# A minibinder for the C-terminal strand of a universal stress protein

An arginine ends the chain of the target, a universal stress protein from Raoultibacter. It follows a hydrophobic strand that runs beside a helix, and together they form the site for an 80-residue minibinder. All structures and outcomes here are a model's predictions, plausible but untested by experiment.

Target: MSYQKVLVAYDGSEHGKRALEAALELVDHDMASRLVVLHVVATHRGVEPMLEAGGLLASSDTEAFEDNDAQKIEREISELVRGREDIVEVMMRVGTPKIEIVHVADVHDCSLIVMGSRGLGAVRSMLGSVSTGVLAESEIPVLVMR

Starting binder: MSSLAEALRLLGLDDRVISLIQALLLDDGEDLYVQMPRPDGRVEASITPNPDGSATLEVRVDDSDETFTRPFTREEIRAQ

Structure prediction before any mutation:
């Protein structure tokens, strides 16, 4: 017996939020559906380690500052999924977004990926690099909210 | 081919995805794109809401030059 699992890639953008809200409405009406909400923290965030007088700029600071954007996004997801925690799995991953999205969908046997067309900072109305990459690599249907 | 739902089923989408698409179109007027990888090639469907409450489905198979364009009235979007 298999549940239908839907992966929603959430990045805190308005398109991503609308995608998550829509998927939550769907699972509210279908007891056989499960939702995986995934946020990927990009690995190239922060300051590169640099040798300066007095030490590396990023070595201690990256650990001490914690990923505040990830914390904000995690809280945002928790508020949106409140009351549905038994059918929603929230995952935070670190890596390359398009790779992690396809990988998590595969490992969790998802049957659909839902995402926004663009993340933060992309040109409006165009597909962003993450959505383009997911479309190129996915072996399951991808629904993009433009 | 009397409803958007029937058209989407023929393209290979399951009823849950179809219901999501219907809700997004009817409640929010969202501009949607879905790609379906298939053994015989990729299917791309663009679903563009129109101001009068209808929506236009545009389907392309495997990067073919052929594009199937079908308008659906609001009632046809809602129908199962």
């Amino acid at each position: 017996m298999s549940y239908q699992k839907v992966l929603v890639a959430y990045d805190g953008s308005e398109h991503g939020k609308r995608a998550l809200e829509a998927a939550l409405e769907l699972v509210d009406h279908d007891m056989a559906s499960r939702l995986v909400v995934l946020h990927v923290v990009a690995t190239h965030r922060g300051v590169e380690p640099m040798l300066e007088a007095g030490g590396l700029l990023a070595s201690s600071d990256t650990e001490a500052f914690e990923d505040n954007d990830a914390q904000k996004i995690e809280r945002e997801i928790s508020e949106l999924v409140r009351g549905r925690e038994d059918i929603v799995e929230v995952m935070m991953r670190v890596g390359t977004p398009k790779i992690e999205i396809v990988h998590v969908a595969d490992v969790h046997d998802c049957s659909l990926i839902v995402m926004g067309s663009r993340g933060l900072g992309a040109v409006r109305s165009m597909l962003g690099s993450v959505s383009t990459g997911v479309l190129a690599e996915s072996e399951i249907p991808v629904l993009v909210m433009r | 081919m009397s409803s958007l739902a029937e058209a989407l089923r023929l393209l290979g989408l399951d009823d849950r995805v179809i219901s999501l698409i219907q809700a997004l179109l009817l409640d929010d007027g969202e501009d949607l794109y879905v790609q379906m990888p298939r053994p015989d090639g990729r299917v791309e469907a663009s679903i563009t809401p129109n101001p009068d409450g209808s929506a236009t489905l545009e389907v392309r198979v495997d990067d073919s030059d052929e594009t199937f364009t079908r308008p659906f009235t609001r009632e046809e979007i809602r129908a199962q």

The binder's first strand pairs with target V142 to R146, while its second helix lies against target A22 and L26. Each design is compared with the parent sequence, the best one so far. Mutations are always in the binder, and target residues are marked as such.

## The strand pair and its ends

Design 1 combines D31N, S46V and Q80N. D31 makes a backbone hydrogen bond and a salt bridge with target R146, S46 grazes that arginine, and Q80 has no stable contact. Carrying these mutations, the binder is predicted to bind less well than the parent. N31 keeps the backbone bond without the salt bridge, and L32 shifts from target M145 to L143. Which mutation is responsible is unclear.

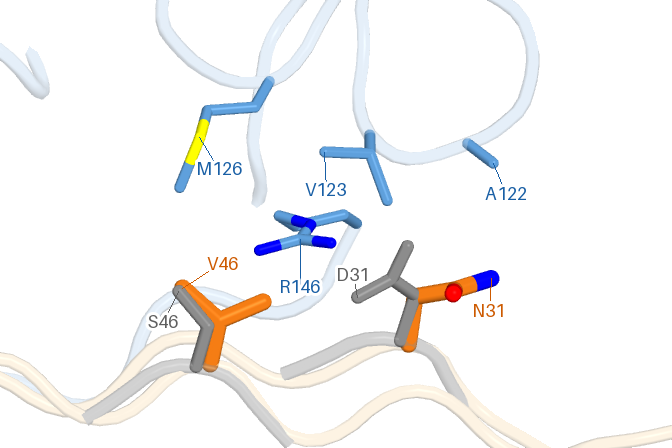
D31N and S46V near target R146, with old side chains in gray, new ones in orange and target residues in blue. Only one of the repeated predictions is pictured each time, with dashes for its possible hydrogen bonds; some don't hold up in repeat predictions, and the text doesn't count them.

Design 2 makes D14N, L32Q and I47Y. D14 hydrogen-bonds to target Q4, L32 rests on target M145, and I47 brushes target R146. If we introduce them, we expect much looser binding. The model cannot place the binder reliably, so any explanation is tentative, but polar glutamine probably suits the methionine poorly.

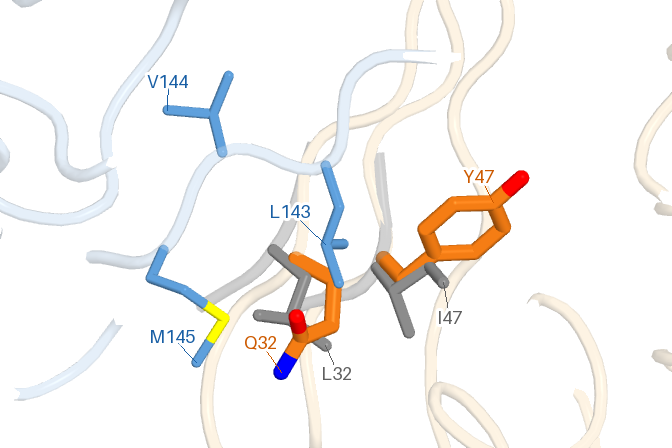
L32Q and I47Y with target L143, V144 and M145.

Design 3 brings L24I, L32E and P37S. L24 touches target A22 and M145, L32 shares that methionine, and P37 sits against target E139, I140 and P141. The mutant is classed as strongly affinity-reducing in the prediction. The binder shifts, D31 loses its backbone bond, and E32 and S37 make only glancing contact. A charge on the hydrophobic strand is a likely contributor.

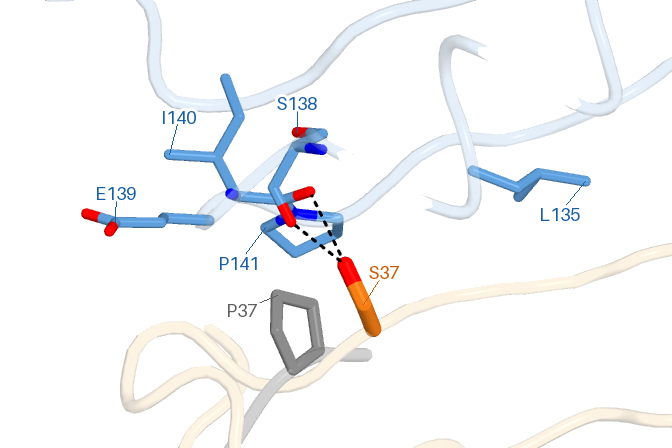
P37S beside target L135 and S138 to P141.

Design 4 has E30Q, Q35A and D63G. E30 forms a salt bridge with target R18, Q35 hydrogen-bonds to the backbone of target L135 and V142, and D63 makes no lasting contact. With these, predicted binding is essentially unchanged. Q30 hydrogen-bonds to target R18, and A35 retains the backbone bond to target V142, suggesting that neither the charge at 30 nor the long side chain at 35 is essential.

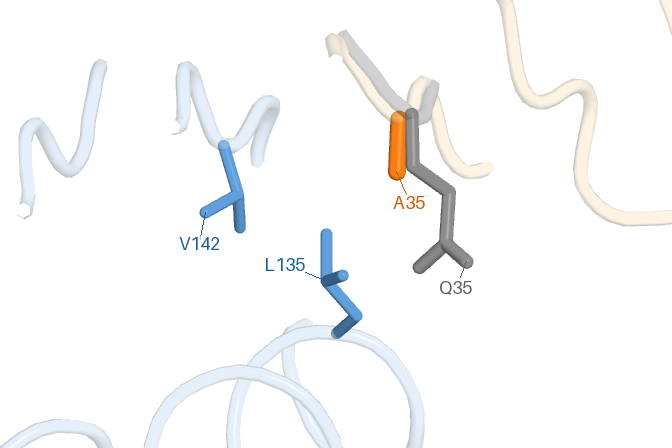
Q35A with target L135 and V142.

## The helix face and the neighboring strand

Design 5 joins D14H, L20H and D31E. D14 bonds to target Q4, L20 lies on target A22 and L26, and D31 pairs with target R146. Introducing them gives far looser modelled binding. E31 preserves the aspartate's interactions, but H14 loses its partner, H20 leaves target A22, and binder D28 comes near the like-charged target E25. The trouble probably lies around the helix.

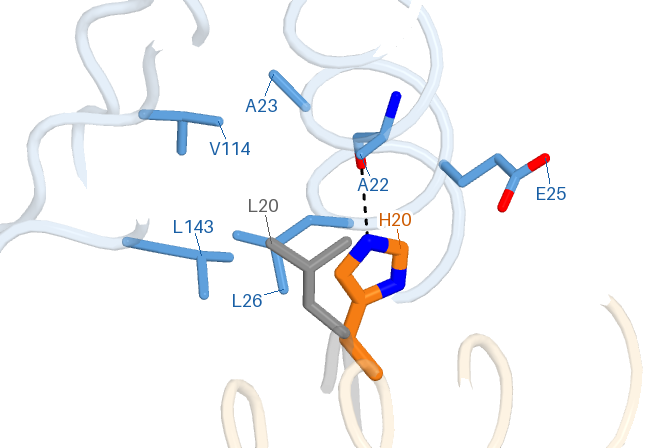
L20H among target A22, E25, L26 and L143.

Design 6 tries I21W, Y33H and Q35R. I21 has no regular target partner, Y33 covers target L135, V144 and R146, and Q35 also touches target L135. The predicted classification is strongly affinity-reducing. No dependable complex emerges. Tryptophan may crowd the helix, or histidine and arginine may be too polar for the target leucine.

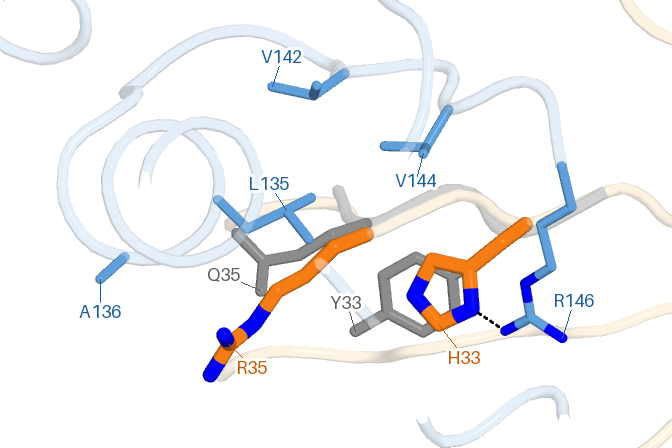
Y33H and Q35R near target L135, V142, V144 and R146.

Design 7 carries D14S, L20F and L24F. D14 reaches target Q4, and the leucines cover target A22, L26 and M145. The binder is predicted to be severely impaired. F20 spreads over more of the target, but F24 leaves target A22, S14 loses its bond, and E30 no longer lies against target R18 and M145. The rings may be too bulky for this face.

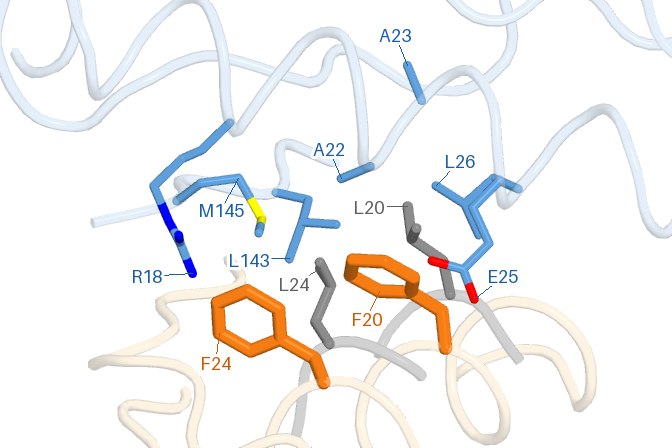
L20F and L24F against target A22, L26, L143 and M145.

Design 8 introduces D14Y, R16T and V34Y. D14 and R16 both bond to target Q4, R16 also engages target D30 and S33, and V34 rests on target L143. We expect looser binding. The binder moves, Y34 hydrogen-bonds to target Y3, and L20 trades target A22 and L26 for M31. The new contacts apparently fail to replace the old ones.

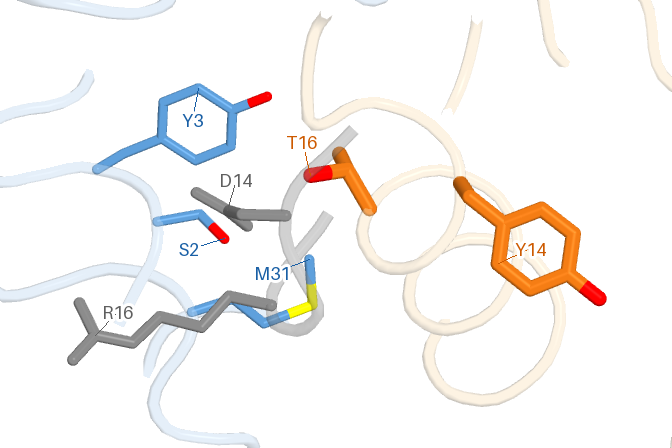
R16T and D14Y near target S2, Y3 and M31, with the old binder laid onto the new pose.

## Around the terminal arginine and the helix's polar tip

Design 9 comprises D31S, L32F and S46G. D31 and, faintly, S46 contact target R146, while L32 touches target M145. The mutant is predicted to be affinity-neutral. S31 keeps only the backbone bond, and F32 spans target L143 and M145. Either the salt bridge at 31 matters little or the added hydrophobic contact offsets its loss.

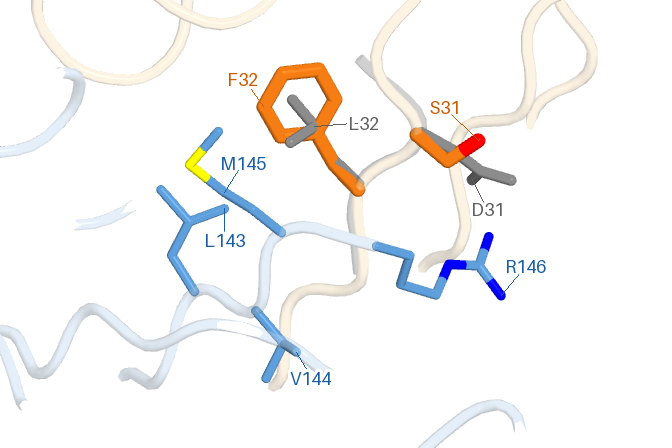
L32F and D31S along target L143 to R146.

Design 10 combines R16Y, Q35L and S46K. R16 has polar contacts with target Q4, D30 and S33, Q35 bonds to target L135 and V142, and S46 skims target R146. Modelled binding is impaired. Y16 lies on target Q4 and V6 without polar bonds, and L35 stays on target L135 while Y33 slips off it. These losses may add up to the decline.

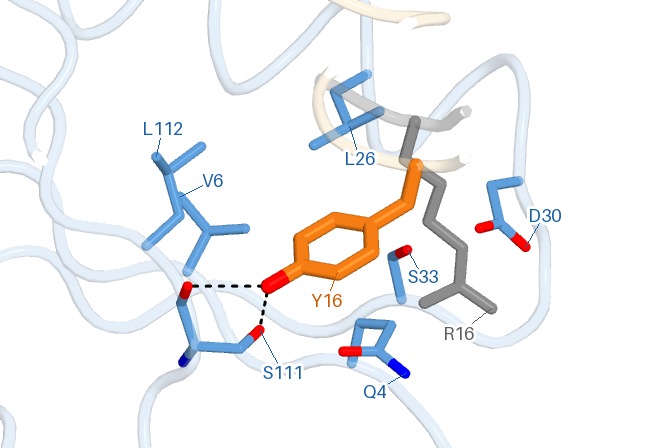
R16Y near target Q4, V6, D30 and S33.

Design 11 makes D31S, V34D and S46A. D31 and S46 adjoin target R146, and V34 touches target L143. The prediction is much looser binding, with no trustworthy placement of the binder. Since design 9 tolerates D31S and a small residue at 46, the main suspect is V34D, which puts a charge where a leucine meets the binder.

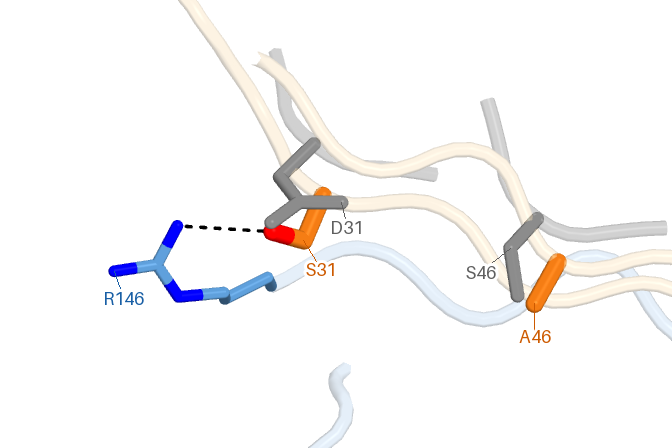
D31S and S46A beside target R146.

Design 12 has R16Q, E30K and V34I. R16 and E30 form salt bridges with target D30 and R18 respectively, and V34 contacts target L143. It is classed as sharply reducing predicted affinity. I34 keeps its contact, but both bridges vanish and K30 sits close to target R18. As neutral Q30 is tolerated in design 4, repulsion is a plausible cause.

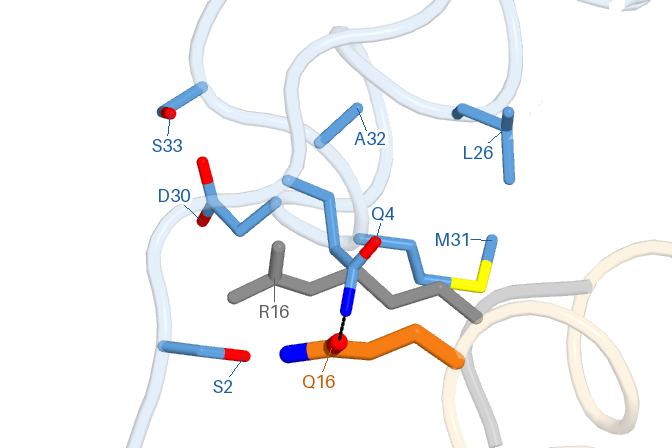
R16Q near target Q4, D30, M31 and S33.

## Along the paired strands

Design 13 brings L24I, D31Q and P37T. L24 contacts target A22 and M145, D31 holds target R146, and P37 fits against target E139 to P141. The binder is predicted to bind less well. I24 keeps both partners and Q31 hydrogen-bonds to the arginine, but T37 only skims the target loop. As with serine in design 3, losing proline's fit may be costly.

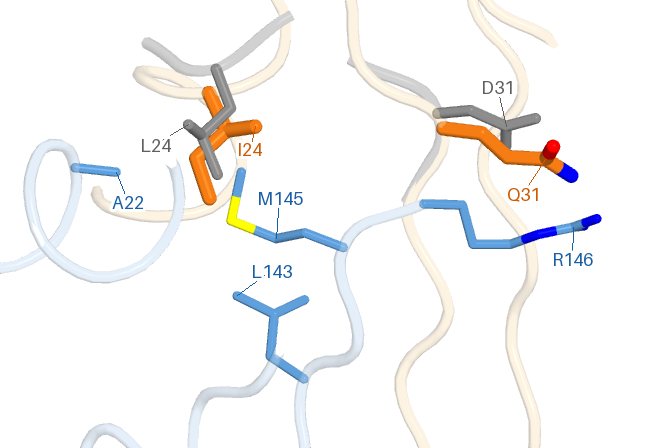
D31Q and L24I with target A22, L143, M145 and R146.

Design 14 joins R16K, Y33V and Q35A. R16 engages target Q4, D30 and S33, while Y33 and Q35 pair with the target strand and touch target L135. We expect binding to hold steady. K16 retains the salt bridge, and V33 and A35 keep their backbone bonds and contact with the leucine. Small nonpolar side chains seem sufficient at 33 and 35.

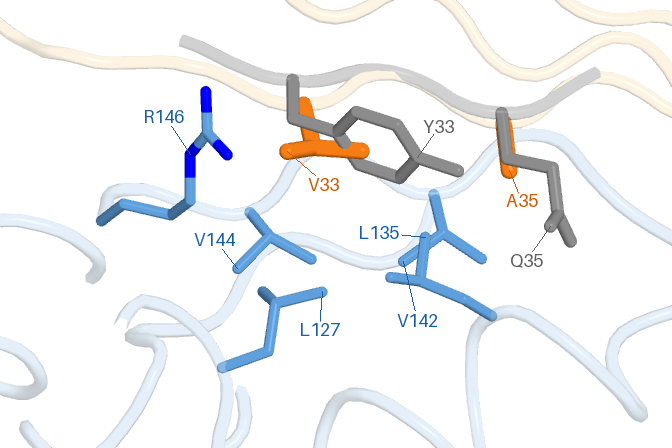
Y33V and Q35A facing target L135, V142, V144 and R146.

Design 15 carries R16Q, L24N and D31K. R16 bridges to target D30, L24 covers target A22 and M145, and D31 binds target R146. The predicted classification is heavily affinity-reducing. Q16 loses the bridge, N24 loses its hydrophobic contacts, and K31 no longer makes the backbone bond. A polar residue at 24 and a positive charge beside the arginine could both contribute.

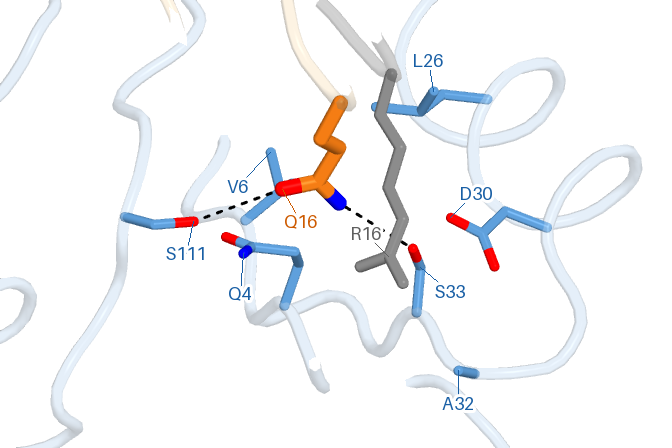
R16Q near target Q4, L26, D30 and S33.

Design 16 introduces Y33V, Q35A and M36V. Y33 and Q35 flank target L135, and M36 rests on target P141. Predicted binding improves, and this becomes the parent sequence. V33 and A35 preserve the pairing, L32 gains target L143, and V36 has no stable contact. Unlike design 14, it keeps R16 and has a strand-favoring valine at 36. Either could matter, and the contacts do not settle the reason.

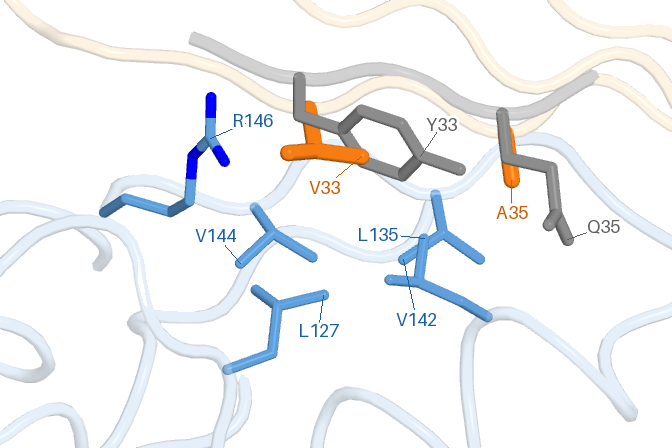
Y33V and Q35A beside target L135, V142, V144 and R146.

## The rim of the interface

Design 17 makes V17A, L32V and P37H. V17 lightly touches target L26 and L112, L32 spans target L143 and M145, and P37 meets target E139 to P141. We expect far looser binding than the new parent's. V32 loses the methionine, and H37 bonds to the backbone of target S138 but leaves I140 and P141. Reduced hydrophobic contact at both ends of the strand is the likely cost.

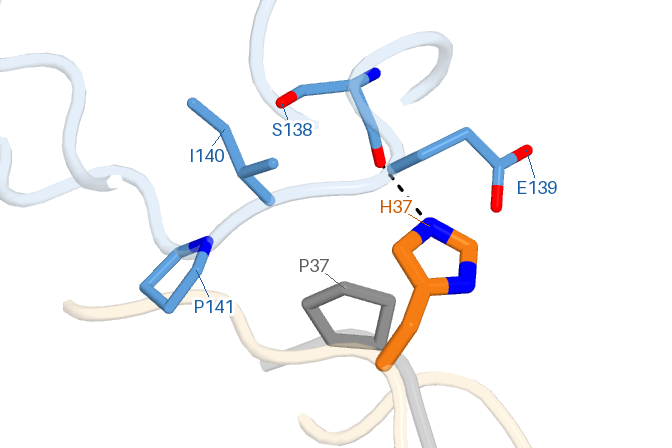
P37H against target S138 to P141.

Design 18 combines A7V, A23R and D31N. Neither alanine has a lasting target contact, and D31 forms its salt bridge with target R146. The mutant is predicted to be affinity-enhancing and is carried forward. R23 makes a salt bridge with target E25, L20 also reaches that glutamate, and N31 holds the arginine by hydrogen bonds. V7 stays clear of the target. The new bridge is a plausible source of the gain, since D31N also appears in the weaker design 1, but no mutation is isolated.

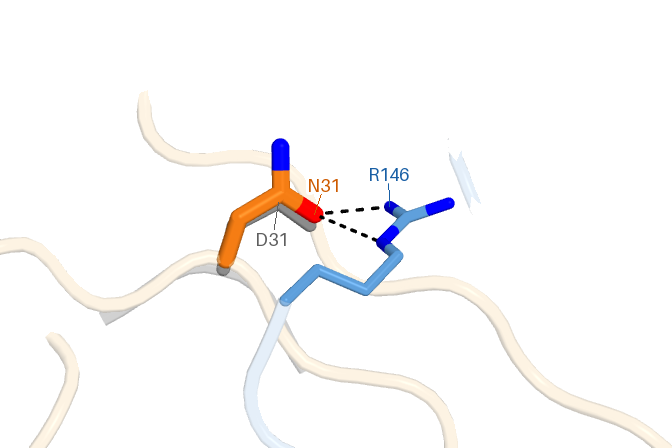
D31N beside target R146.

## What the site asks of a binder

The best design overall is design 18, with A7V, A23R, D31N, Y33V, Q35A and M36V relative to the start. Its interface is modelled with confidence.

Best binder: MSSLAEVLRLLGLDDRVISLIQRLLLDDGENLVVAVPRPDGRVEASITPNPDGSATLEVRVDDSDETFTRPFTREEIRAQ

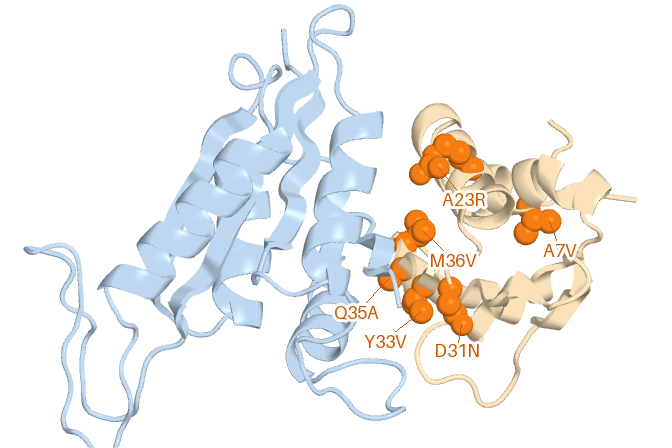
The final complex, with the target pale blue, the binder pale orange and side chains that differ from the start as orange spheres.

The predictions favor a strand whose positions 31, 33 and 35 make backbone bonds to target R146, V144 and V142. Valine at 33 and alanine at 35 suffice, and 31 accepts aspartate, asparagine or serine in a suitable background. They also favor leucine or phenylalanine at 32 and valine at 34 over target L143 and M145, proline at 37 against the target loop, and leucines at 20 and 24 on the helix face.

Around this hydrophobic center, the favored residues are glutamate or glutamine at 30 for target R18, arginine at 23 for target E25, and arginine or lysine at 16. In the best design, R16 bonds to the backbone of target L26, and R42 to that of target L135, A136 and S138.

The predictions argue against polar or charged residues at 20, 24, 32 and 34, paired aromatic rings at 20 and 24, lysine at 30 or 31, and replacing P37. Every design that replaces D14 also fares worse, although that residue has no steady contact in the best one. Because the mutations come in groups, each of these preferences remains an inference.